# Nanobody side chains at the surface of acylphosphatase

The target, acylphosphatase: MSYCRATIKCYGLVQGVGYRYYCNRSALAIGLTGWVKNCSDSTVELVVEGKRNNIEIILEELKIGPSSANVTKIDIKWGEYKNEFNGFEVRF

The starting nanobody, numbered sequentially along the chain: QVQLQESGGGSVQAGGSLRLSCVASGSISGIIFMDWYRQAPGKQRELVAGISSNGRTLYGDFVKGRFTISRDNAKNTVYLQMDSLKPEDTAVYYCAALALFGGDTEFVYWGHGTQVTVSS

Predicted starting complex, target first:
Amino acid sequence: MSYCRATIKCYGLVQGVGYRYYCNRSALAIGLTGWVKNCSDSTVELVVEGKRNNIEIILEELKIGPSSANVTKIDIKWGEYKNEFNGFEVRF
Amino acid sequence: QVQLQESGGGSVQAGGSLRLSCVASGSISGIIFMDWYRQAPGKQRELVAGISSNGRTLYGDFVKGRFTISRDNAKNTVYLQMDSLKPEDTAVYYCAALALFGGDTEFVYWGHGTQVTVSS
Repeated sequence: MSYCRATIKCYGLVQGVGYRYYCNRSALAIGLTGWVKNCSDSTVELVVEGKRNNIEIILEELKIGPSSANVTKIDIKWGEYKNEFNGFEVRF
Repeated sequence: QVQLQESGGGSVQAGGSLRLSCVASGSISGIIFMDWYRQAPGKQRELVAGISSNGRTLYGDFVKGRFTISRDNAKNTVYLQMDSLKPEDTAVYYCAALALFGGDTEFVYWGHGTQVTVSS
């Protein structure tokens, strides 16, 4: 199973609804490293590293979100694994 | 504010079972997740299990069916049933809650932790 990196941008009602915490807990459960943050354009951005199939699993979780969220679009850019992160965190 | 109190930790032989409890009190109406994390000395804190306000559950990969999270809404209590315990499960277990207040305000609350020790 090859290791990958993805940059993910989530659109919709995704700030102030517990979405970053949801992303963080999902990533920790699946075994991905990286980070999640709120962006000034009202989106949420993630960078994740791990096995390709695990990133595909979190993408499905990101489409759902907590019940208070409304995710309308997700953009993904695949990249080369860098082993840059030793855990997963919420950035500000 | 939300207060979280863990209980049920202790010492047990490998293969044994423990049941942890986390009681939430205070301004609990805004809680949307109640989760269990653990941290062993020299290791990063990791997610063990979680339950959302709508009943959906989440388990860390290492759990592999050995633990079960459940909720009693009448008591504002979340339980973690831990079976088939292994020495590597030794850690401090923390309850955490994510709460939303005032629409766009997110707060994470942590309990003080309860020690679980599994001897071989």

All structures and binding effects described here were predicted by computer, not measured.

## Step 1. Positions 50 and 58

With alanine in place of the nanobody's Gly50 and histidine in place of its Leu58, predicted affinity fell sharply from the starting design. Leu58, in the binding loop CDR2, had rested against the target's helical Arg25 and Ala29, while Gly50 only grazed Arg25. The variant had no reliable pose, so the start remained the current lead.

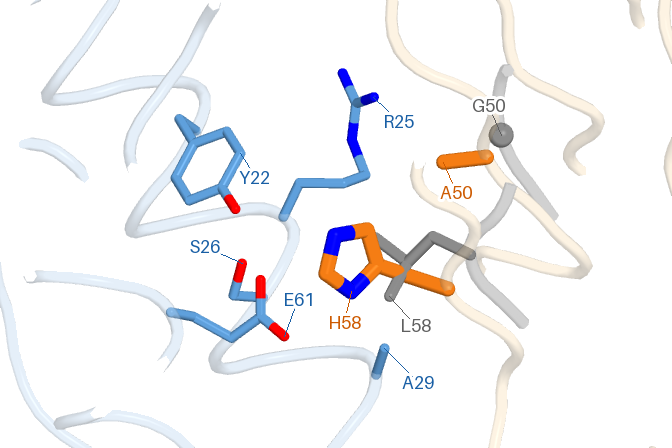
Histidine at 58 and alanine at 50 near the target's Arg25 and Ala29, with old side chains gray, new ones orange and target residues blue. Dashes in these pictures mark polar contacts in a single prediction; only those that persist from model to model count as bonds in the text.

## Step 2. Positions 58 and 59

With tryptophan in place of Leu58 and methionine in place of Tyr59, the modelled interaction lost much of its strength. Tyr59 had hardly reached the target's Ala29. No dependable pose emerged; perhaps tryptophan was too bulky for leucine's spot.

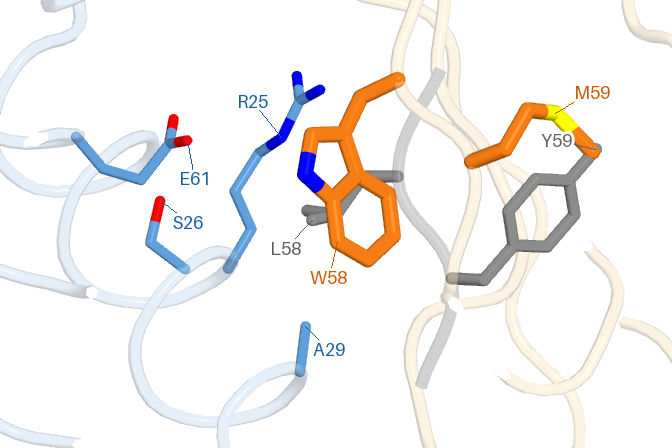
Tryptophan at 58 and methionine at 59 near the target's Arg25 and Ala29.

## Step 3. Positions 58 and 106

Phenylalanine in place of Leu58, with arginine in place of Glu106, was expected to weaken binding greatly. In CDR3, Glu106 had hydrogen-bonded to the backbone of the target's Gly16, Val17 and Gly18 and formed a salt bridge with its Arg20. Reversing that charge plausibly introduced repulsion, though no trustworthy pose was available to show it.

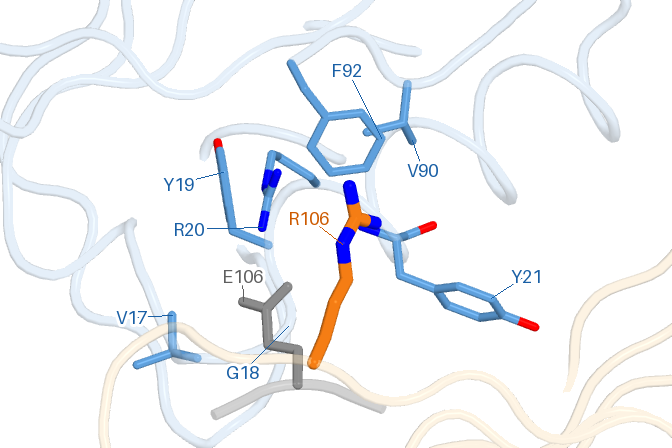
Arginine at 106, overlaid on the earlier pose, near the target's Val17, Gly18 and Arg20.

## Step 4. Positions 35 and 58

Threonine in place of Asp35, with phenylalanine in place of Leu58: a far worse predicted binder, without a credible pose. Asp35, in CDR1, had made a hydrogen bond to the target's Tyr21 and a salt bridge to its Arg25, which neutral threonine could not reproduce.

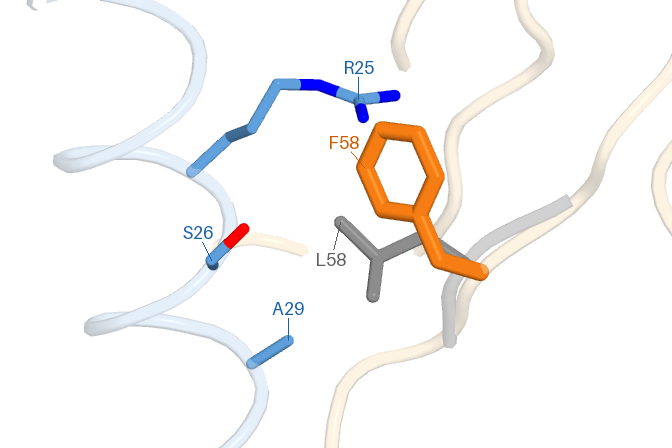
Phenylalanine at 58, overlaid on the earlier pose, near the target's Arg25 and Ala29.

## Step 5. Positions 33 and 58

Here proline in place of Phe33 was examined with tyrosine in place of Leu58. Predicted binding was greatly diminished, and the pose was uncertain. Phe33 had lain against the target's Tyr21, Tyr22, Arg25 and Pro66, a surface proline probably could not span. Every ring tried at 58 had fared badly, though always beside another change.

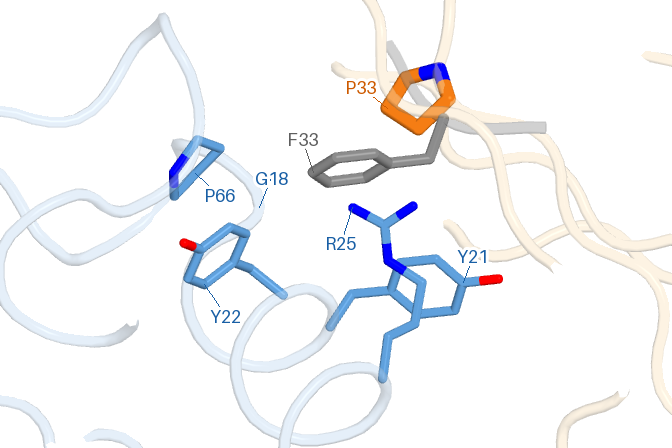
Proline at 33 near the target's Tyr21, Tyr22, Arg25 and Pro66.

## Step 6. Positions 53 and 104

In simulations, the variant with aspartate in place of Ser53 and glycine in place of Asp104 was predicted to bind more favorably, and it became the current lead. Ser53 had lacked a steady partner, whereas aspartate hydrogen-bonded to Ser67 in a target loop. Position 104 still only brushed the target's Gly16. The target's Tyr21 gained packing from Glu106 but lost hydrogen bonds to Asp35 and Tyr37. The new bond may have helped, but neither change was tested alone.

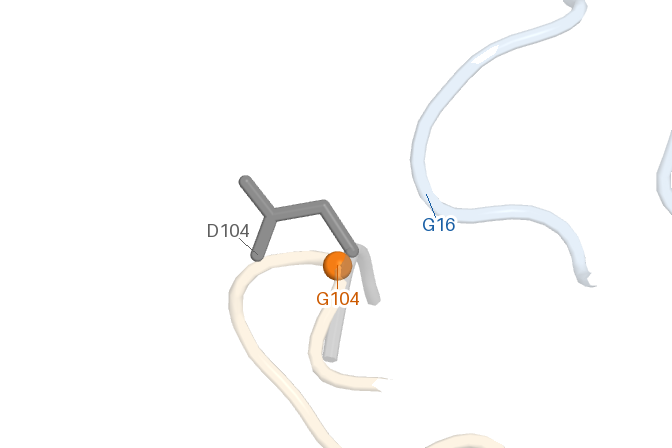
Glycine at 104 near the target's Gly16.

## Step 7. Positions 35 and 56

With lysine in place of both Asp35 and Arg56, predicted affinity dropped far below the current lead's, and no reliable pose remained. These residues had formed salt bridges with the target's Arg25 and Glu61, respectively. Lysine preserved the charge at 56 but reversed it at 35, the likelier source of trouble.

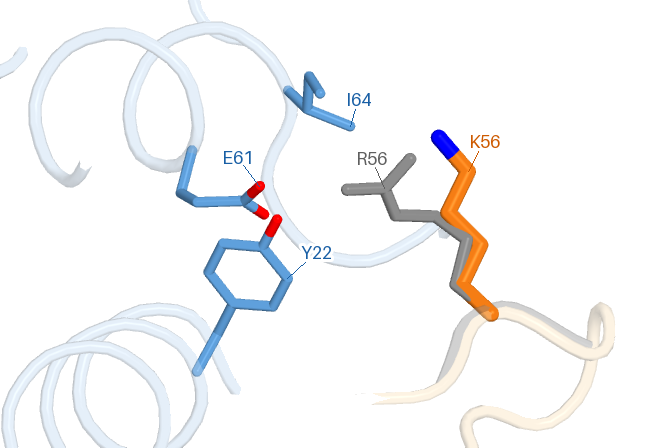
Lysine at 56, overlaid on the earlier pose, near the target's Tyr22, Glu61 and Ile64.

## Step 8. Position 108

With proline in place of Val108, the computed interaction kept roughly its strength, and the current lead stood. Valine had packed against the target's Tyr21, which proline scarcely reached, suggesting that this CDR3 contact mattered little.

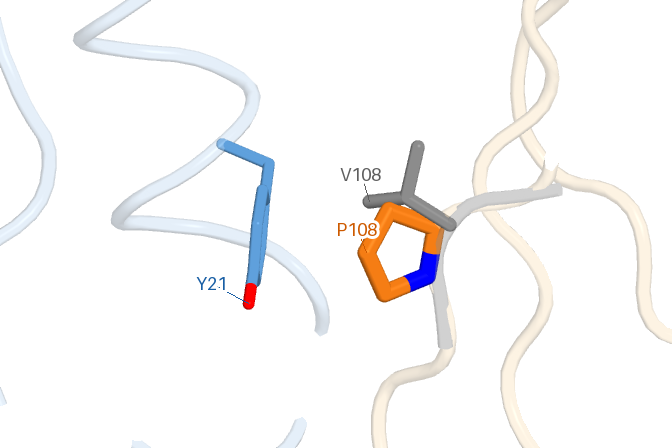
Proline at 108 near the target's Tyr21.

## Step 9. Position 98

Valine in place of Leu98 was expected to strengthen binding, and this single CDR3 change was carried forward. Leucine had touched the target's Gly18 and Tyr21; valine kept only Tyr21. Arg56 and Glu106 gained hydrogen bonds to the target's Tyr22 and Gly16 backbone, respectively, while Asp53 lost its bond to the target's Ser67. The shorter side chain perhaps let the loops settle better.

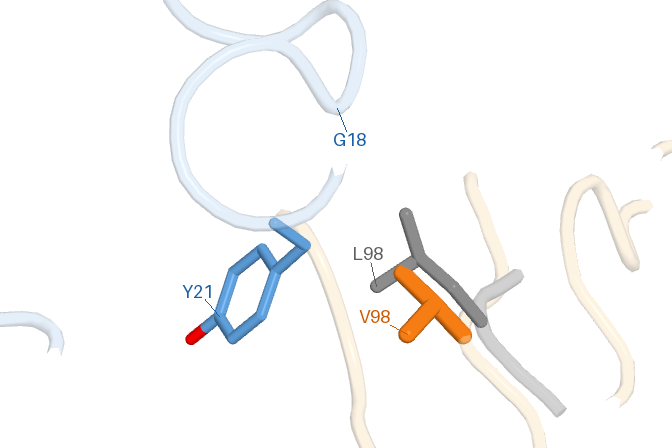
Valine at 98 near the target's Gly18 and Tyr21.

## Step 10. Positions 50 and 59

Alanine in place of Gly50, with phenylalanine in place of Tyr59: a much poorer predicted binder, so both were dropped. Each position still barely met the target. Asp53 and Asn54 gained hydrogen bonds to the target's Ser67 and Gly65, but Glu106 lost those to its Gly16 and Val17 backbone. That trade may have been costly.

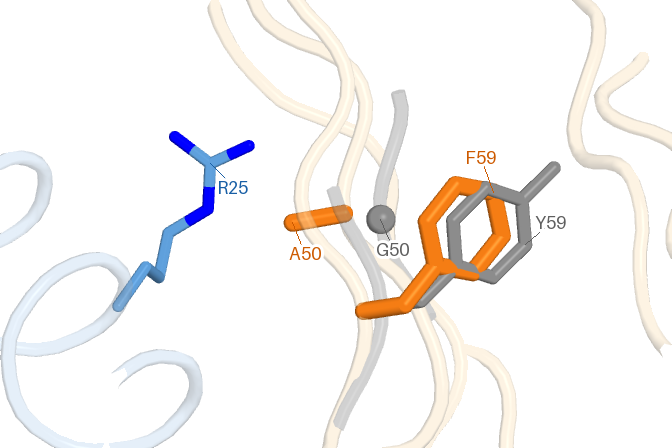
Alanine at 50 and phenylalanine at 59, with the target's Arg25.

## Step 11. Positions 32 and 104

Here glutamine in place of Ile32 was examined with histidine in place of Gly104. Predicted binding was diminished, and neither was kept. Isoleucine had skimmed the target's Val17 and Gly18; glutamine hydrogen-bonded to its Ser68, while position 104 stayed marginal. Arg56 and Glu106 lost their bonds to the target's Tyr22 and Gly16, possibly outweighing the gains.

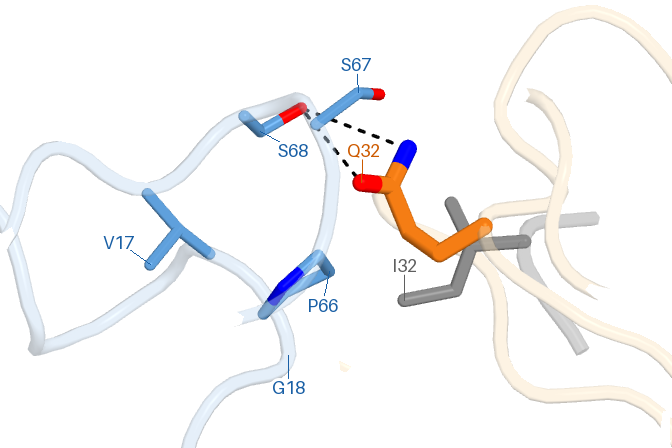
Glutamine at 32 near the target's Val17, Gly18 and Ser68.

## Step 12. Position 105

In simulations, the variant with glutamate in place of Thr105 was predicted to bind about as favorably as the current lead, which was retained. Neither side chain had a lasting target contact. Glu106 lost its bond to the target's Gly16, so that bond alone seemed dispensable.

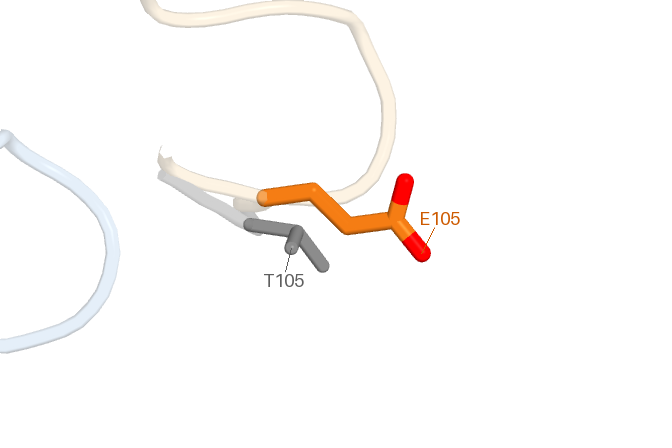
Glutamate at 105, with no target residue close enough to draw.

## Step 13. Positions 51 and 104

With proline in place of Ile51 and leucine in place of Gly104, predicted affinity decreased steeply, and both were discarded. Position 51 went from grazing the target's Arg25 to bonding with it through the backbone, and Gly50 and Ser52 also bonded to that arginine. Leu104 hardly touched the target. As in step 10, Glu106 lost its bonds to the target's Gly16 and Val17, suggesting that gains in CDR2 could not replace this anchor.

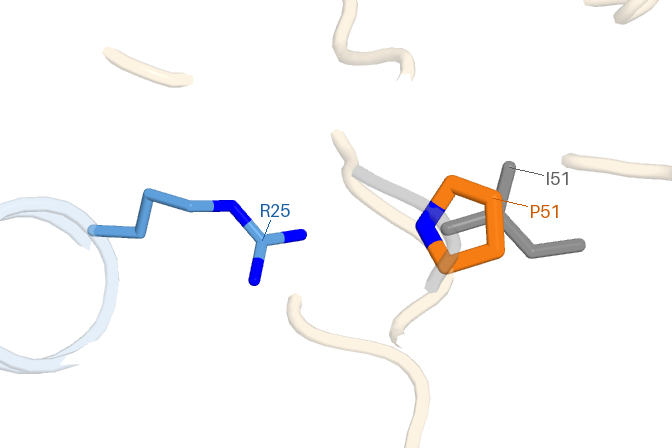
Proline at 51 near the target's Arg25.

## Step 14. Positions 33 and 51

With leucine in place of Phe33 and tryptophan in place of Ile51, the modelled interaction gained strength, giving a new current lead. Leucine kept the packing on the target's Tyr21, Tyr22 and Arg25 but released its Pro66. Ile32 now packed on the target's Pro66 and Gly18, and Ser52 on its Tyr22. Trp51 made a backbone hydrogen bond to the target's Arg25, but so had proline, so that bond alone did not explain the gain. The rearranged packing may have contributed.

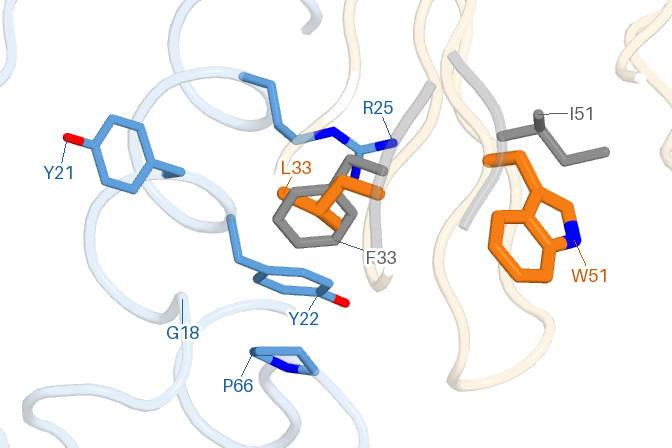
Leucine at 33 and tryptophan at 51 near the target's Tyr21, Tyr22, Arg25 and Pro66.

## Step 15. Positions 53 and 54

Serine in place of both Asp53 and Asn54 was expected to weaken binding, and the current lead stayed. Asp53 had gripped the target's Ser67 through side-chain and backbone hydrogen bonds, and Asn54 had bonded to its Tyr22 and Gly65 backbone. Ser53 kept a bond to that serine, but Ser54 barely made contact. The serines were probably too short to sustain the network.

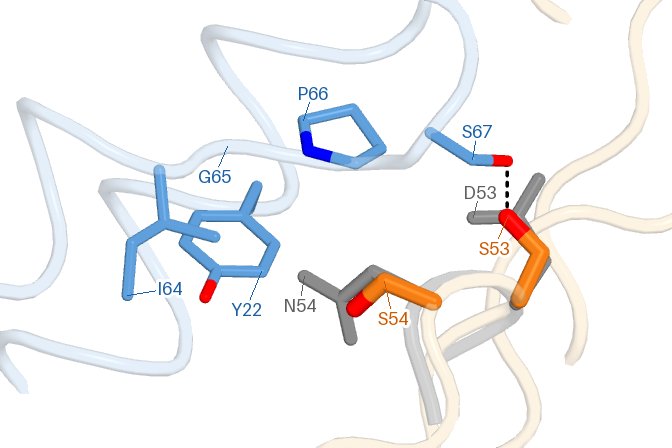
Serines at 53 and 54 near the target's Tyr22, Gly65 and Ser67.

## Step 16. Positions 33 and 50

Proline in place of Leu33, with threonine in place of Gly50: a far weaker predicted binder. Proline gave up the target's Tyr21 and Tyr22 and only brushed its Arg25, against which threonine now packed. Ile32 also lost its packing, as did Leu58 on that arginine. New contacts elsewhere apparently could not repay this loss of buried surface.

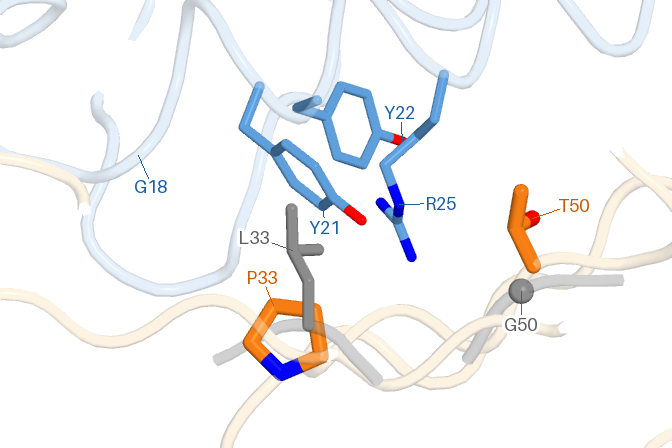
Proline at 33 and threonine at 50 near the target's Tyr21, Tyr22 and Arg25.

## What acylphosphatase asks of a binder

The best design came from step 14 and carried Leu33, Trp51, Asp53, Val98 and Gly104. It was predicted to bind far better than the start, with a confidently modelled interface.

Its sequence: QVQLQESGGGSVQAGGSLRLSCVASGSISGIILMDWYRQAPGKQRELVAGWSDNGRTLYGDFVKGRFTISRDNAKNTVYLQMDSLKPEDTAVYYCAAVALFGGGTEFVYWGHGTQVTVSS

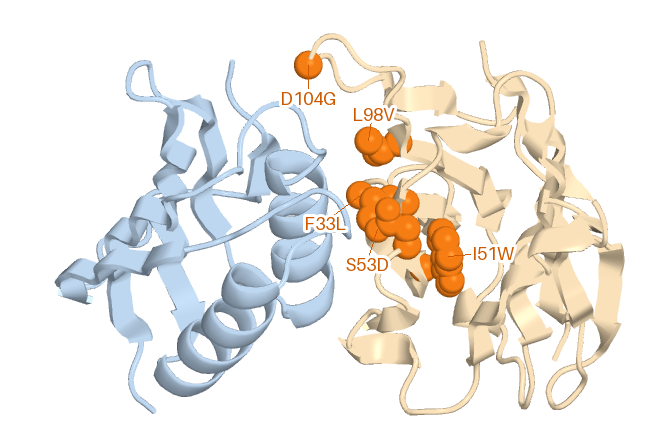
The final complex, with the target pale blue, the nanobody pale orange and side chains differing from the start as orange spheres.

The predictions favor hydrophobic cover for the target's helical face: the nanobody's Leu33 over Tyr21, Tyr22 and Arg25, its Val98 against Tyr21, and its Leu47 and Leu58 over Arg25 and Ala29. Valine over leucine at 98 was the only gain traced to a single change.

They also favor complementary charges, with the nanobody's Asp35 facing Arg25, its Arg56 facing Glu61, and its Glu106 facing Arg20 and the backbone from Gly16 to Gly18. The target's Gly65 to Ser67 loop suited polar side chains with enough reach, such as Asp53 and Asn54, plus packing from Ile32. Nanobody positions 105 and 108 each tolerated the change tried.

The predictions discourage rings at nanobody position 58, proline at 33, anything larger than glycine at 50, and loss of the acids at 35 and 106, although each of these warnings rests on paired changes.